# Side-chain replacements in an antibody Fv against a carrier domain-containing protein

The target is a carrier domain-containing protein from Streptosporangiales, or possibly one domain of it.

Target sequence: MTAVPDPGPHADLRRWLIERVAVYLRRPPAEIDPTVKLRAYGLDSIHALSLCVDVEEAVGLLVEPTLAWDHPTIDDIAAHLADLLSGDRTGQGPADTD

Starting Fv, numbered sequentially along each chain: VH: QVQLQESGPGLVKPSETLSLTCTVSGFDMIDYGLHWVRQAPGKGLEWLGVILWDDLAFYNTPFTSRLTISVDTSKNQFSLKLSSVTAADTAVYYCARTNPIAFDHWGQGTLVTVSS VL: EIVLTQSPDFQSVTPKEKVTITCRASQSVSQSLHWYQQKPDQSPKLLIKHASTLESGIPSRFSGSGSGTDFTLTINSLEAEDAATYYCQQSLQNPRTFGQGTKLEIK

Computed backbone of the complex, before any changes:
């Protein structure tokens, strides 16, 4: 058995995004290609905004509501979120410690 | 061939509404972010906002109370209305698209002068 | 909002010189930085996307580099037609913002 290559920091994000998008599109996750534009699957603006909410809740990142247009594939979104996680949290609210 | 073309009045009186239309061709509007960007004479570029295919628009913060961007896909058009204009709104107005995140095509620009 | 500061504001250049323009972001934009050329009375034209990717149809004398907060546009062997104003622009977050511009003129 050859070792599976390390998929890098995006693999968990990609898998999670596939599962979320599959729910919105009412499709099995296996049918969701992370390299295909989400609009090609018919993702609408309501679900694109819901994805932003789900990302903020699950990952703790603030994202722009244009996320699915600026980053039109699951791979694009995963790369963007990985950049935000590795860099800085730029859209943050109050800088309190609570 | 991808094209965007601005149209509208070049002169607007203070306190009135600036209204522009961008007519597009060579691409399906639902696949791209559609933006307005302006440039005051001799100055840099300022992003105004973006509209998505379903009339979902997002605006630069200083403009949220005065700016409306809308789309009519049946006419291949999206438009800008900026209310309560002053001389500070004198600029060349560009429509542009992102693909997916860089502005790969721009209209030729239209100068709008706000003057009494 | 993310402020982009270009340097220099203005440069008088000789043909065939190598020209370097810098863009500094007030916070990391990763590689979500793009470069545009604007000639007098024309709309901006995309040169470089994603920090270093040359747009189709742009001459190979243009190149971009950098990541995070510090970015460079380089013109190797400047041509007279390159006299223009150059803008960097970030797309990591809204509002999208532009640098103040760098004007290149031919001596």
């Amino acid at each position: 058995m050859t070792a599976v290559p390390d998929p890098g920091p995006h693999a968990d994000l990609r898998r999670w995004l596939i599962e979320r998008v599959a729910v919105y599109l009412r499709r099995p996750p296996a049918e969701i290609d992370p390299t295909v534009k989400l609009r090609a699957y018919g993702l609408d603006s309501i679900h694109a905004l819901s994805l932003c909410v789900d990302v903020e809740e699950a990952v703790g990142l603030l994202v722009e509501p244009t996320l699915a247009w600026d980053h039109p594939t699951i791979d694009d979104i995963a790369a963007h979120l990985a950049d935000l996680l590795s860099g800085d949290r730029t859209g943050q609210g109050p800088a309190d410690t609570d | 061939q991808v094209q965007l073309q601005e149209s509208g009045p070049g002169l607007v009186k203070p306190s009135e509404t600036l209204s522009l239309t961008c007519t597009v061709s060579g691409f399906d509007m639902i696949d791209y972010g559609l933006h307005w960007v302006r440039q005051a004479p001799g100055k840099g570029l300022e992003w105004l906002g973006v509209i998505l295919w379903d009339d979902l628009a997002f605006y630069n913060t200083p403009f949220t109370s005065r700016l409306t961007i809308s789309v009519d896909t049946s006419k291949n058009q999206f438009s800008l209305k900026l209310s309560s204009v002053t001389a500070a709104d004198t600029a060349v107005y560009y429509c542009a698209r992102t693909n997916p995140i860089a502005f790969d095509h721009w209209g030729q620009g239209t100068l709008v002068t706000v003057s009494s | 909002e993310i402020v982009l500061t270009q340097s220099p504001d203005f440069q008088s250049v000789t043909p065939k010189e190598k020209v370097t323009i810098t863009c500094r972001a007030s916070q990391s934009v990763s590689q979500s930085l793009h470069w545009y050329q604007q000639k007098p009375d024309q709309s901006p034209k995309l040169l470089i996307k994603h920090a270093s990717t040359l747009e189709s149809g742009i001459p190979s004398r243009f190149s971009g580099s950098g990541s995070g907060t510090d970015f460079t546009l380089t013109i190797n062997s400047l041509e007279a037609e390159d006299a223009a104003t150059y803008y960097c622009q970030q797309s990591l977050q809204n509002p999208r913002t532009f640098g103040q511009g760098t004007k290149l003129e031919i001596k």

All structures and binding effects described here come from computation, not measurement.

Round 1. The first replacement is heavy-chain leucine 56 to tyrosine, in CDR-H2, where the leucine rests against the target's helical Leu49. It is expected to leave binding about as it is. The tyrosine keeps Leu49 and reaches target Ser45, while new contacts elsewhere include a hydrogen bond from heavy-chain Asp54 to the Ser45 backbone. There seems to be room for a ring but little reward for one, and the starting design remains the incumbent.

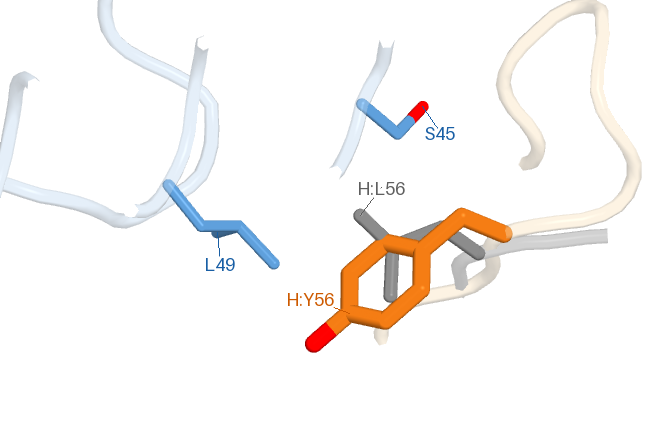
Heavy-chain leucine 56 to tyrosine, with the old side chain in gray, the new one in orange, and target Ser45 and Leu49 in blue. Here and below, any dashes link polar atoms that lie close in one sampled model; only those that persist from model to model count as bonds in the text.

Round 2. Heavy-chain isoleucine 101 to glycine is paired with light-chain asparagine 94 to valine. The isoleucine, in CDR-H3, touches target Asp70; the asparagine, in CDR-L3, hydrogen-bonds to target Thr66 and, through its backbone, to Glu64. Once this variant is adopted, the Fv is predicted to bind far more loosely. It has no reliably modelled position on the target, so new contacts cannot be described. Glycine removes a side chain and valine removes a polar amide, and either loss could be responsible. Neither replacement is kept.

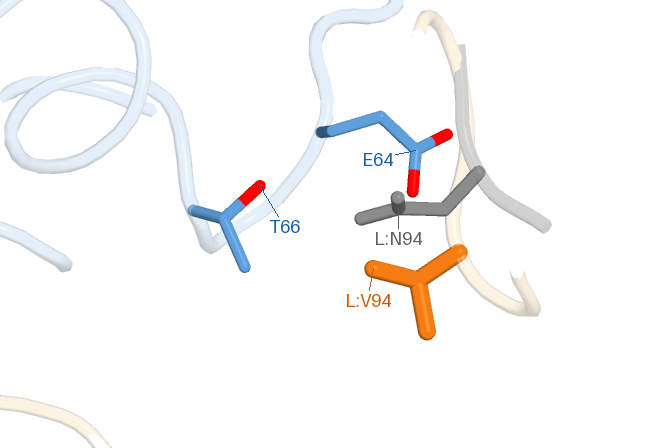
Light-chain asparagine 94 to valine, beside target Glu64 and Thr66.

Round 3. Light-chain glutamine 93 to arginine alters a CDR-L3 residue that lies against target Glu64. With arginine in place, the target is predicted to be engaged better than by the incumbent. The arginine hydrogen-bonds to the backbone of target Leu62, while heavy-chain Trp53 loses touch with target Asp44. A long, positive hydrogen-bond donor plausibly suits a loop offering accessible backbone and an acidic side chain. This variant becomes the incumbent.

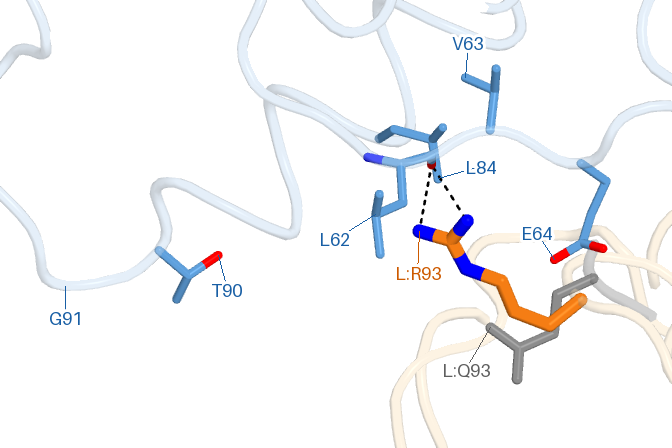
Light-chain glutamine 93 to arginine, among target residues including Leu62, Val63, Glu64 and Leu84.

Round 4. Two heavy-chain replacements come together, leucine 52 to phenylalanine and proline 100 to tyrosine. The leucine, in CDR-H2, meets target Trp69, and the proline, in CDR-H3, sits against target Pro72. In simulations of the complex, the variant is predicted to bind far less favorably than the incumbent. Phenylalanine keeps Trp69 and adds target Thr66, but tyrosine gives up Pro72 and only grazes Trp69 and Asp70. Losing the fit between the prolines may matter, though the two effects cannot be separated. Both replacements are dropped.

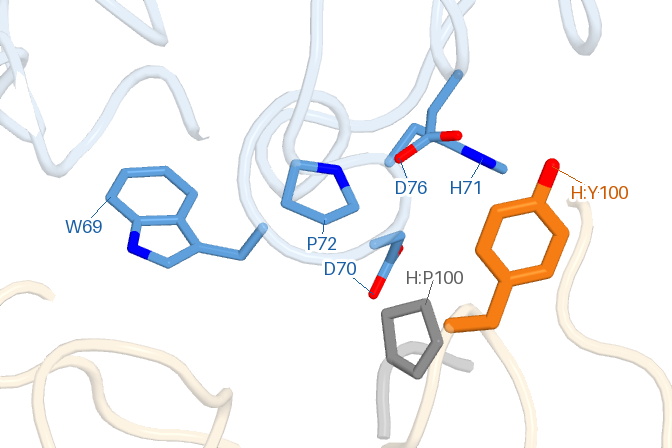
Heavy-chain proline 100 to tyrosine, with target Trp69, Asp70, His71, Pro72 and Asp76.

Round 5. Light-chain arginine 93 to glycine changes the residue bonded to the target's Leu62 backbone. This is expected to weaken binding. Glycine makes only faint contact with target Glu64, and its light-chain neighbors Leu92 and Asn94 lose their close fit against target Leu84 and Glu64, respectively. The missing side chain and a more flexible loop could both contribute. Arginine stays.

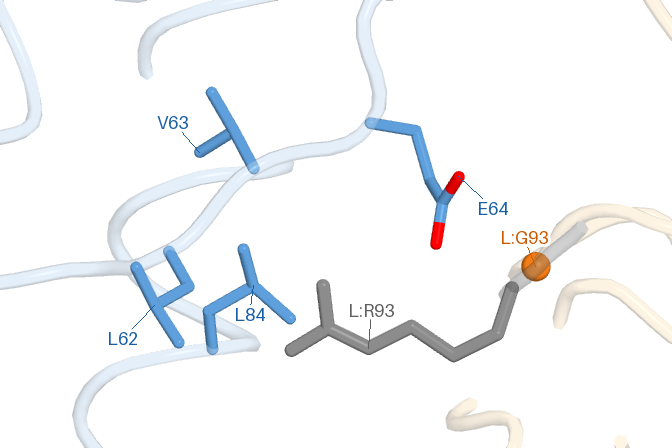
Light-chain arginine 93 to glycine, near target Leu62, Val63, Glu64 and Leu84.

Round 6. Heavy-chain phenylalanine 58 to isoleucine replaces a CDR-H2 ring lying across Pro65 and Thr66 in a target loop. Once isoleucine is adopted, the Fv is predicted to bind more tightly. The new side chain touches only Pro65, while heavy-chain Trp53 gains contact with target Leu43, Asp44 and Trp69. A smaller hydrophobic residue may let the rest of CDR-H2 settle more comfortably. Isoleucine joins light-chain Arg93 in the incumbent.

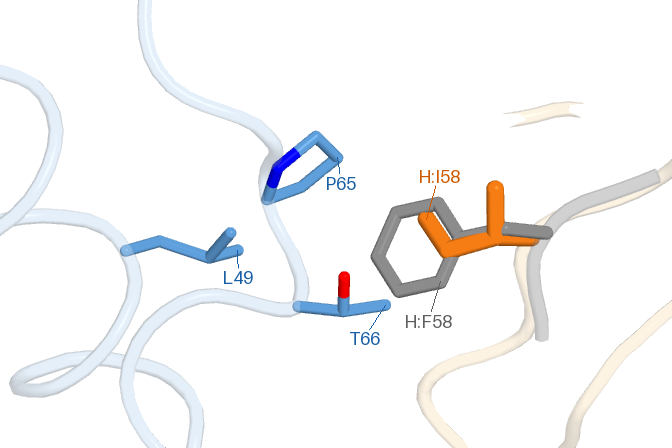
Heavy-chain phenylalanine 58 to isoleucine, with target Leu49, Pro65 and Thr66.

Round 7. Heavy-chain isoleucine 101 to arginine puts a positive charge where the isoleucine leans on target Asp70. With arginine in place, the computed engagement is about as good as the incumbent's. The arginine lies along target Asp70 and His71, hydrogen-bonding to the histidine and to the aspartate's backbone. The cost of drawing a flexible, charged group out of water may offset these bonds. The incumbent keeps isoleucine.

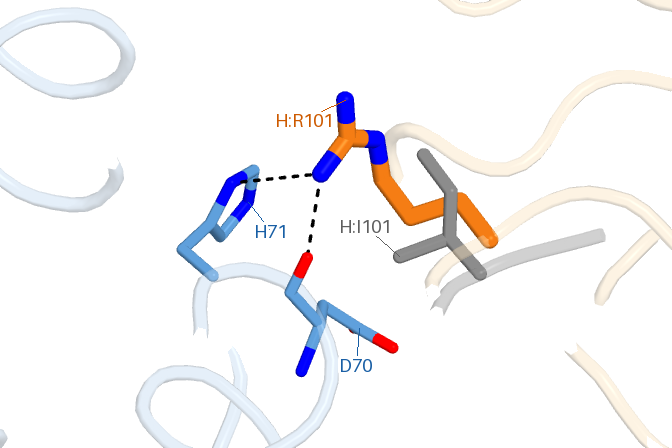
Heavy-chain isoleucine 101 to arginine, beside target Asp70 and His71.

Round 8. Next is light-chain asparagine 94 to serine. In the incumbent, the asparagine side chain hydrogen-bonds to target Glu64 and Thr66, and its backbone also bonds to Glu64. In simulations, the serine variant's computed binding is far less favorable. Only the backbone bond survives at this position, probably because serine is too short to span the partners the amide reaches. Added heavy-chain contacts with target Thr66 and Asp70 do not compensate, and asparagine is retained.

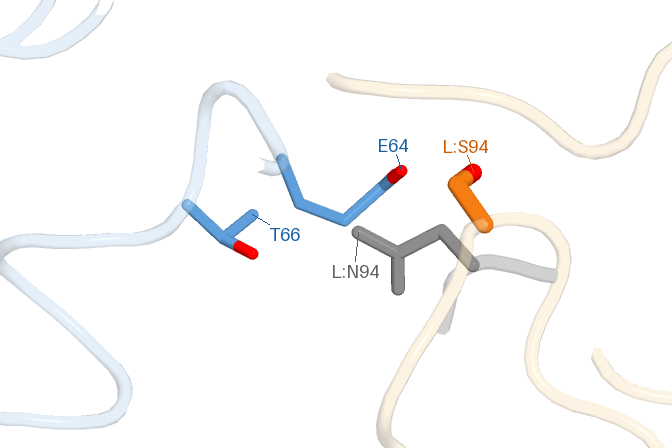
Light-chain asparagine 94 to serine, with target Glu64 and Thr66.

Round 9. Light-chain arginine 93 to alanine shortens a side chain that now forms a salt bridge with target Glu64 as well as bonding to the Leu62 backbone. The replacement is expected to weaken binding. Alanine makes neither interaction and merely brushes Glu64. Since alanine lacks glycine's unusual flexibility yet also falls short, arginine's reach and charge are the likelier source of its advantage. The incumbent stands.

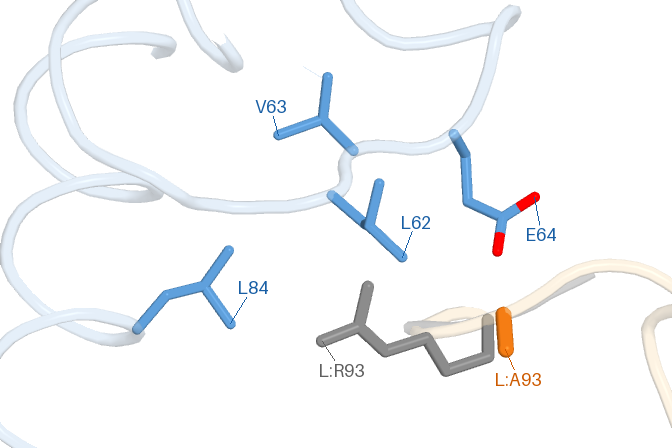
Light-chain arginine 93 to alanine, near target Leu62, Val63, Glu64 and Leu84.

Round 10. Heavy-chain leucine 52 to tryptophan enlarges a residue in contact with the target's helical Trp69. Once tryptophan is adopted, the Fv is predicted to bind more loosely. The new ring still meets Trp69, but neighboring heavy-chain Trp53 loses contacts with target Leu43, Asp44 and Trp69. The extra bulk appears to disturb its neighbor without finding a new partner, so leucine stays.

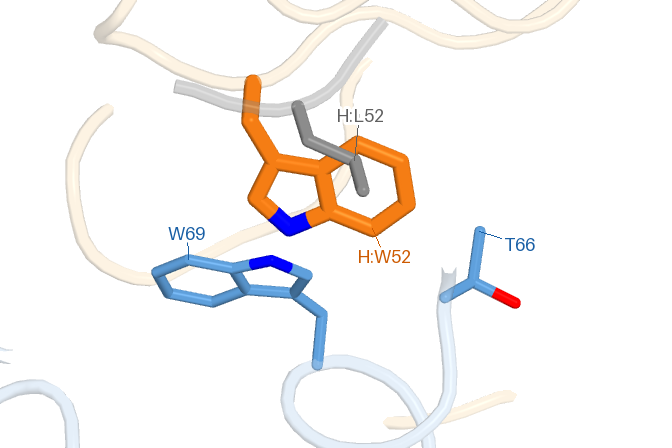
Heavy-chain leucine 52 to tryptophan, beside target Thr66 and Trp69.

Round 11. Heavy-chain aspartate 31 to asparagine neutralizes a CDR-H1 residue in marginal contact with target Arg39. With asparagine in place, the modelled target is engaged worse than by the incumbent. The amide has only a glancing contact with target Lys37. Opposite charges attract without close contact, so the aspartate's pull on Arg39 may be what is lost. Aspartate is kept.

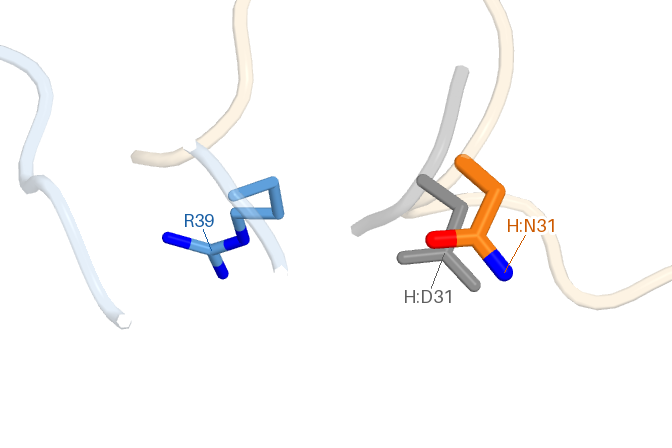
Heavy-chain aspartate 31 to asparagine, with target Arg39.

Round 12. Heavy-chain proline 100 to glutamate changes the CDR-H3 residue seated against target Pro72. In the simulated complex, this variant is predicted to bind far less favorably than the incumbent. Glutamate finds no lasting contact with the target. As with tyrosine in round 4, the Pro72 contact disappears, suggesting that proline's compact ring supplies both fit and loop shape. Repulsion from target Asp70 may add to the penalty. Proline remains.

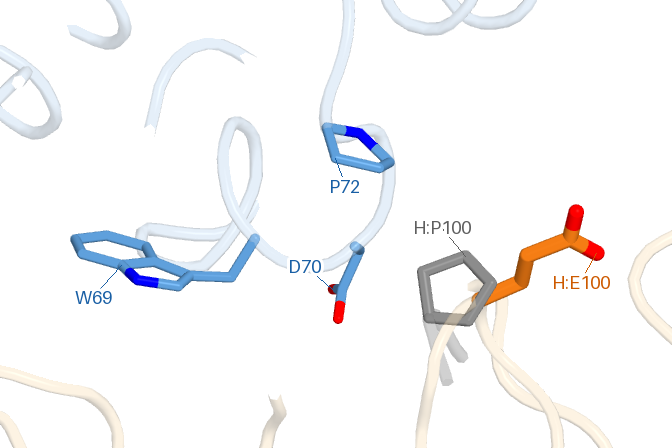
Heavy-chain proline 100 to glutamate, near target Trp69, Asp70 and Pro72.

Round 13. Light-chain leucine 92 to glutamine alters a CDR-L3 residue that, in the incumbent, only skims target Glu64, His80 and Leu84. Glutamine is expected to weaken binding. It touches the same residues just as lightly, so the contacts do not explain the difference. The incumbent keeps leucine.

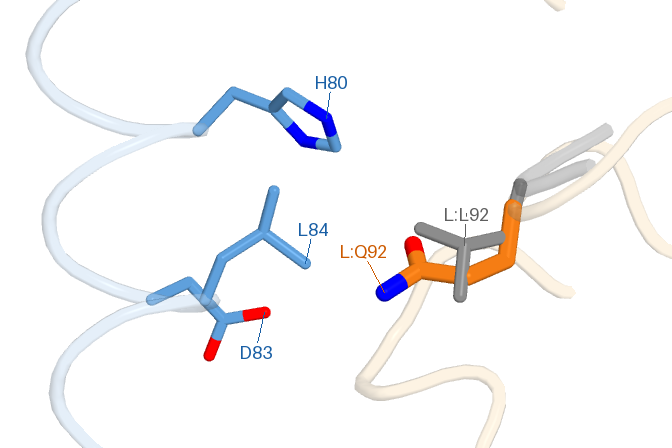
Light-chain leucine 92 to glutamine, with target His80, Asp83 and Leu84.

Round 14. Light-chain asparagine 94 to threonine offers a branched, hydroxyl-bearing side chain in place of the amide linking target Glu64 and Thr66. Once threonine is adopted, the computed binding is far looser. Threonine holds Glu64 through both backbone and side chain but misses Thr66, and heavy-chain Asp54 loses a hydrogen bond to target Ser45. Serine also misses Thr66, which points to that bond as an important part of asparagine's role. The replacement is set aside.

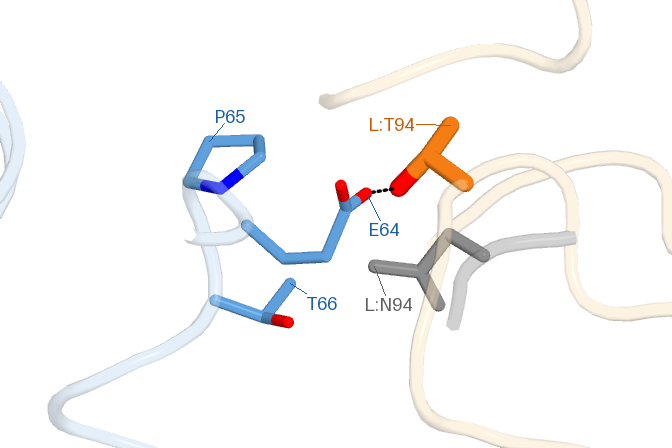
Light-chain asparagine 94 to threonine, beside target Glu64, Pro65 and Thr66.

Round 15. Heavy-chain tryptophan 53 to glycine removes a CDR-H2 side chain that touches target Arg39, Leu43, Asp44 and Trp69. With glycine in place, the target is predicted to be engaged better than by the incumbent. Glycine itself hardly reaches Trp69, but the surrounding contacts rearrange. The backbone of heavy-chain Ile30 bonds to target Trp69, heavy-chain Leu52 meets target Thr66, and heavy-chain Asp55 takes over from its neighbor Asp54 in bonding to target Ser45. The large ring may have held these loops away from a better fit, or glycine may allow a more suitable turn. Glycine is carried forward.

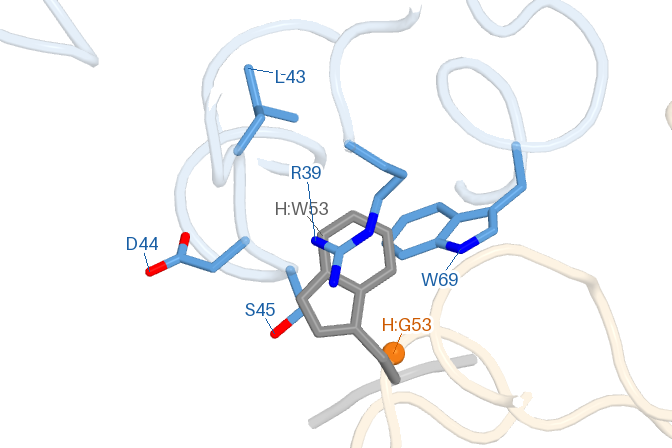
Heavy-chain tryptophan 53 to glycine, among target Arg39, Leu43, Asp44, Ser45 and Trp69.

Round 16. Heavy-chain isoleucine 30 to alanine is combined with heavy-chain isoleucine 101 to arginine. Ile30, in CDR-H1, rests on target Arg39 and bonds through its backbone to Trp69, while Ile101 touches target Asp70. In simulations, the variant is predicted to bind more favorably than the incumbent. The alanine backbone hydrogen-bonds to both Arg39 and Trp69, and the new arginine repeats its round 7 contacts with target Asp70 and His71. Heavy-chain Pro100 also gains contact with Asp70. Arginine alone made little difference earlier, but that design still had heavy-chain Trp53, so the gain cannot be assigned to either replacement. Both are kept.

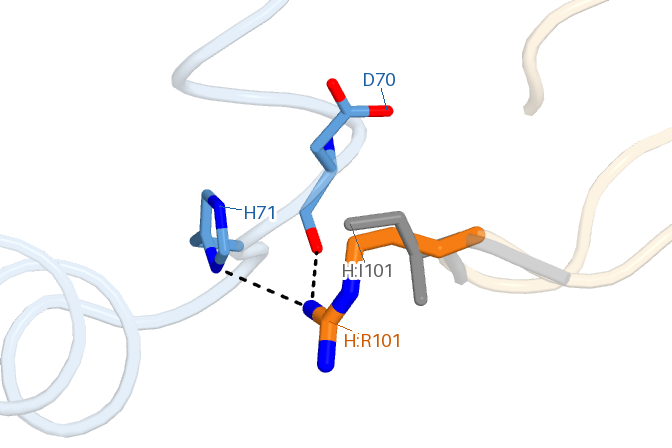
Heavy-chain isoleucine 101 to arginine, with target Asp70 and His71.

The round 16 variant is the best overall, with a confidently modelled interface and far better predicted binding than the start. It carries light-chain Arg93 and heavy-chain Ala30, Gly53, Ile58 and Arg101.

Final Fv: VH: QVQLQESGPGLVKPSETLSLTCTVSGFDMADYGLHWVRQAPGKGLEWLGVILGDDLAIYNTPFTSRLTISVDTSKNQFSLKLSSVTAADTAVYYCARTNPRAFDHWGQGTLVTVSS VL: EIVLTQSPDFQSVTPKEKVTITCRASQSVSQSLHWYQQKPDQSPKLLIKHASTLESGIPSRFSGSGSGTDFTLTINSLEAEDAATYYCQQSLRNPRTFGQGTKLEIK

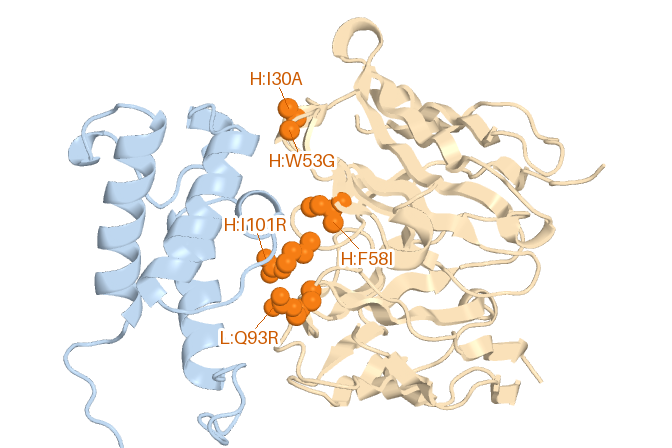
The whole final complex, with the target in pale blue, the Fv in pale orange, and side chains that differ from the start as orange spheres.

On the light chain, the predictions favor well-matched polar groups facing the target loop from Leu62 to Thr66. Position 94 calls for asparagine, which links target Glu64 and Thr66 as neither serine nor threonine does. Position 93 prefers a long, positive arginine beside Glu64, and position 92 prefers leucine to glutamine, for unclear reasons. Light-chain Ser30 bonds to target Asp83 and light-chain Arg96 forms a salt bridge with target Asp70, though neither is varied here.

On the heavy chain, the predictions favor compact nonpolar residues: Pro100 against target Pro72, Leu52 against target Thr66 and Trp69, and Ile58 against target Pro65. They also favor glycine over tryptophan at position 53 and an acidic residue at 31, which ends up in a salt bridge with target Arg39. Heavy-chain Ala30 and Arg101 are supported as a pair. The changes to avoid are those that strip the light chain's side-chain hydrogen bonds or, on the heavy chain, neutralize Asp31, displace Pro100 or put large aromatic rings at positions 52, 53 and 58.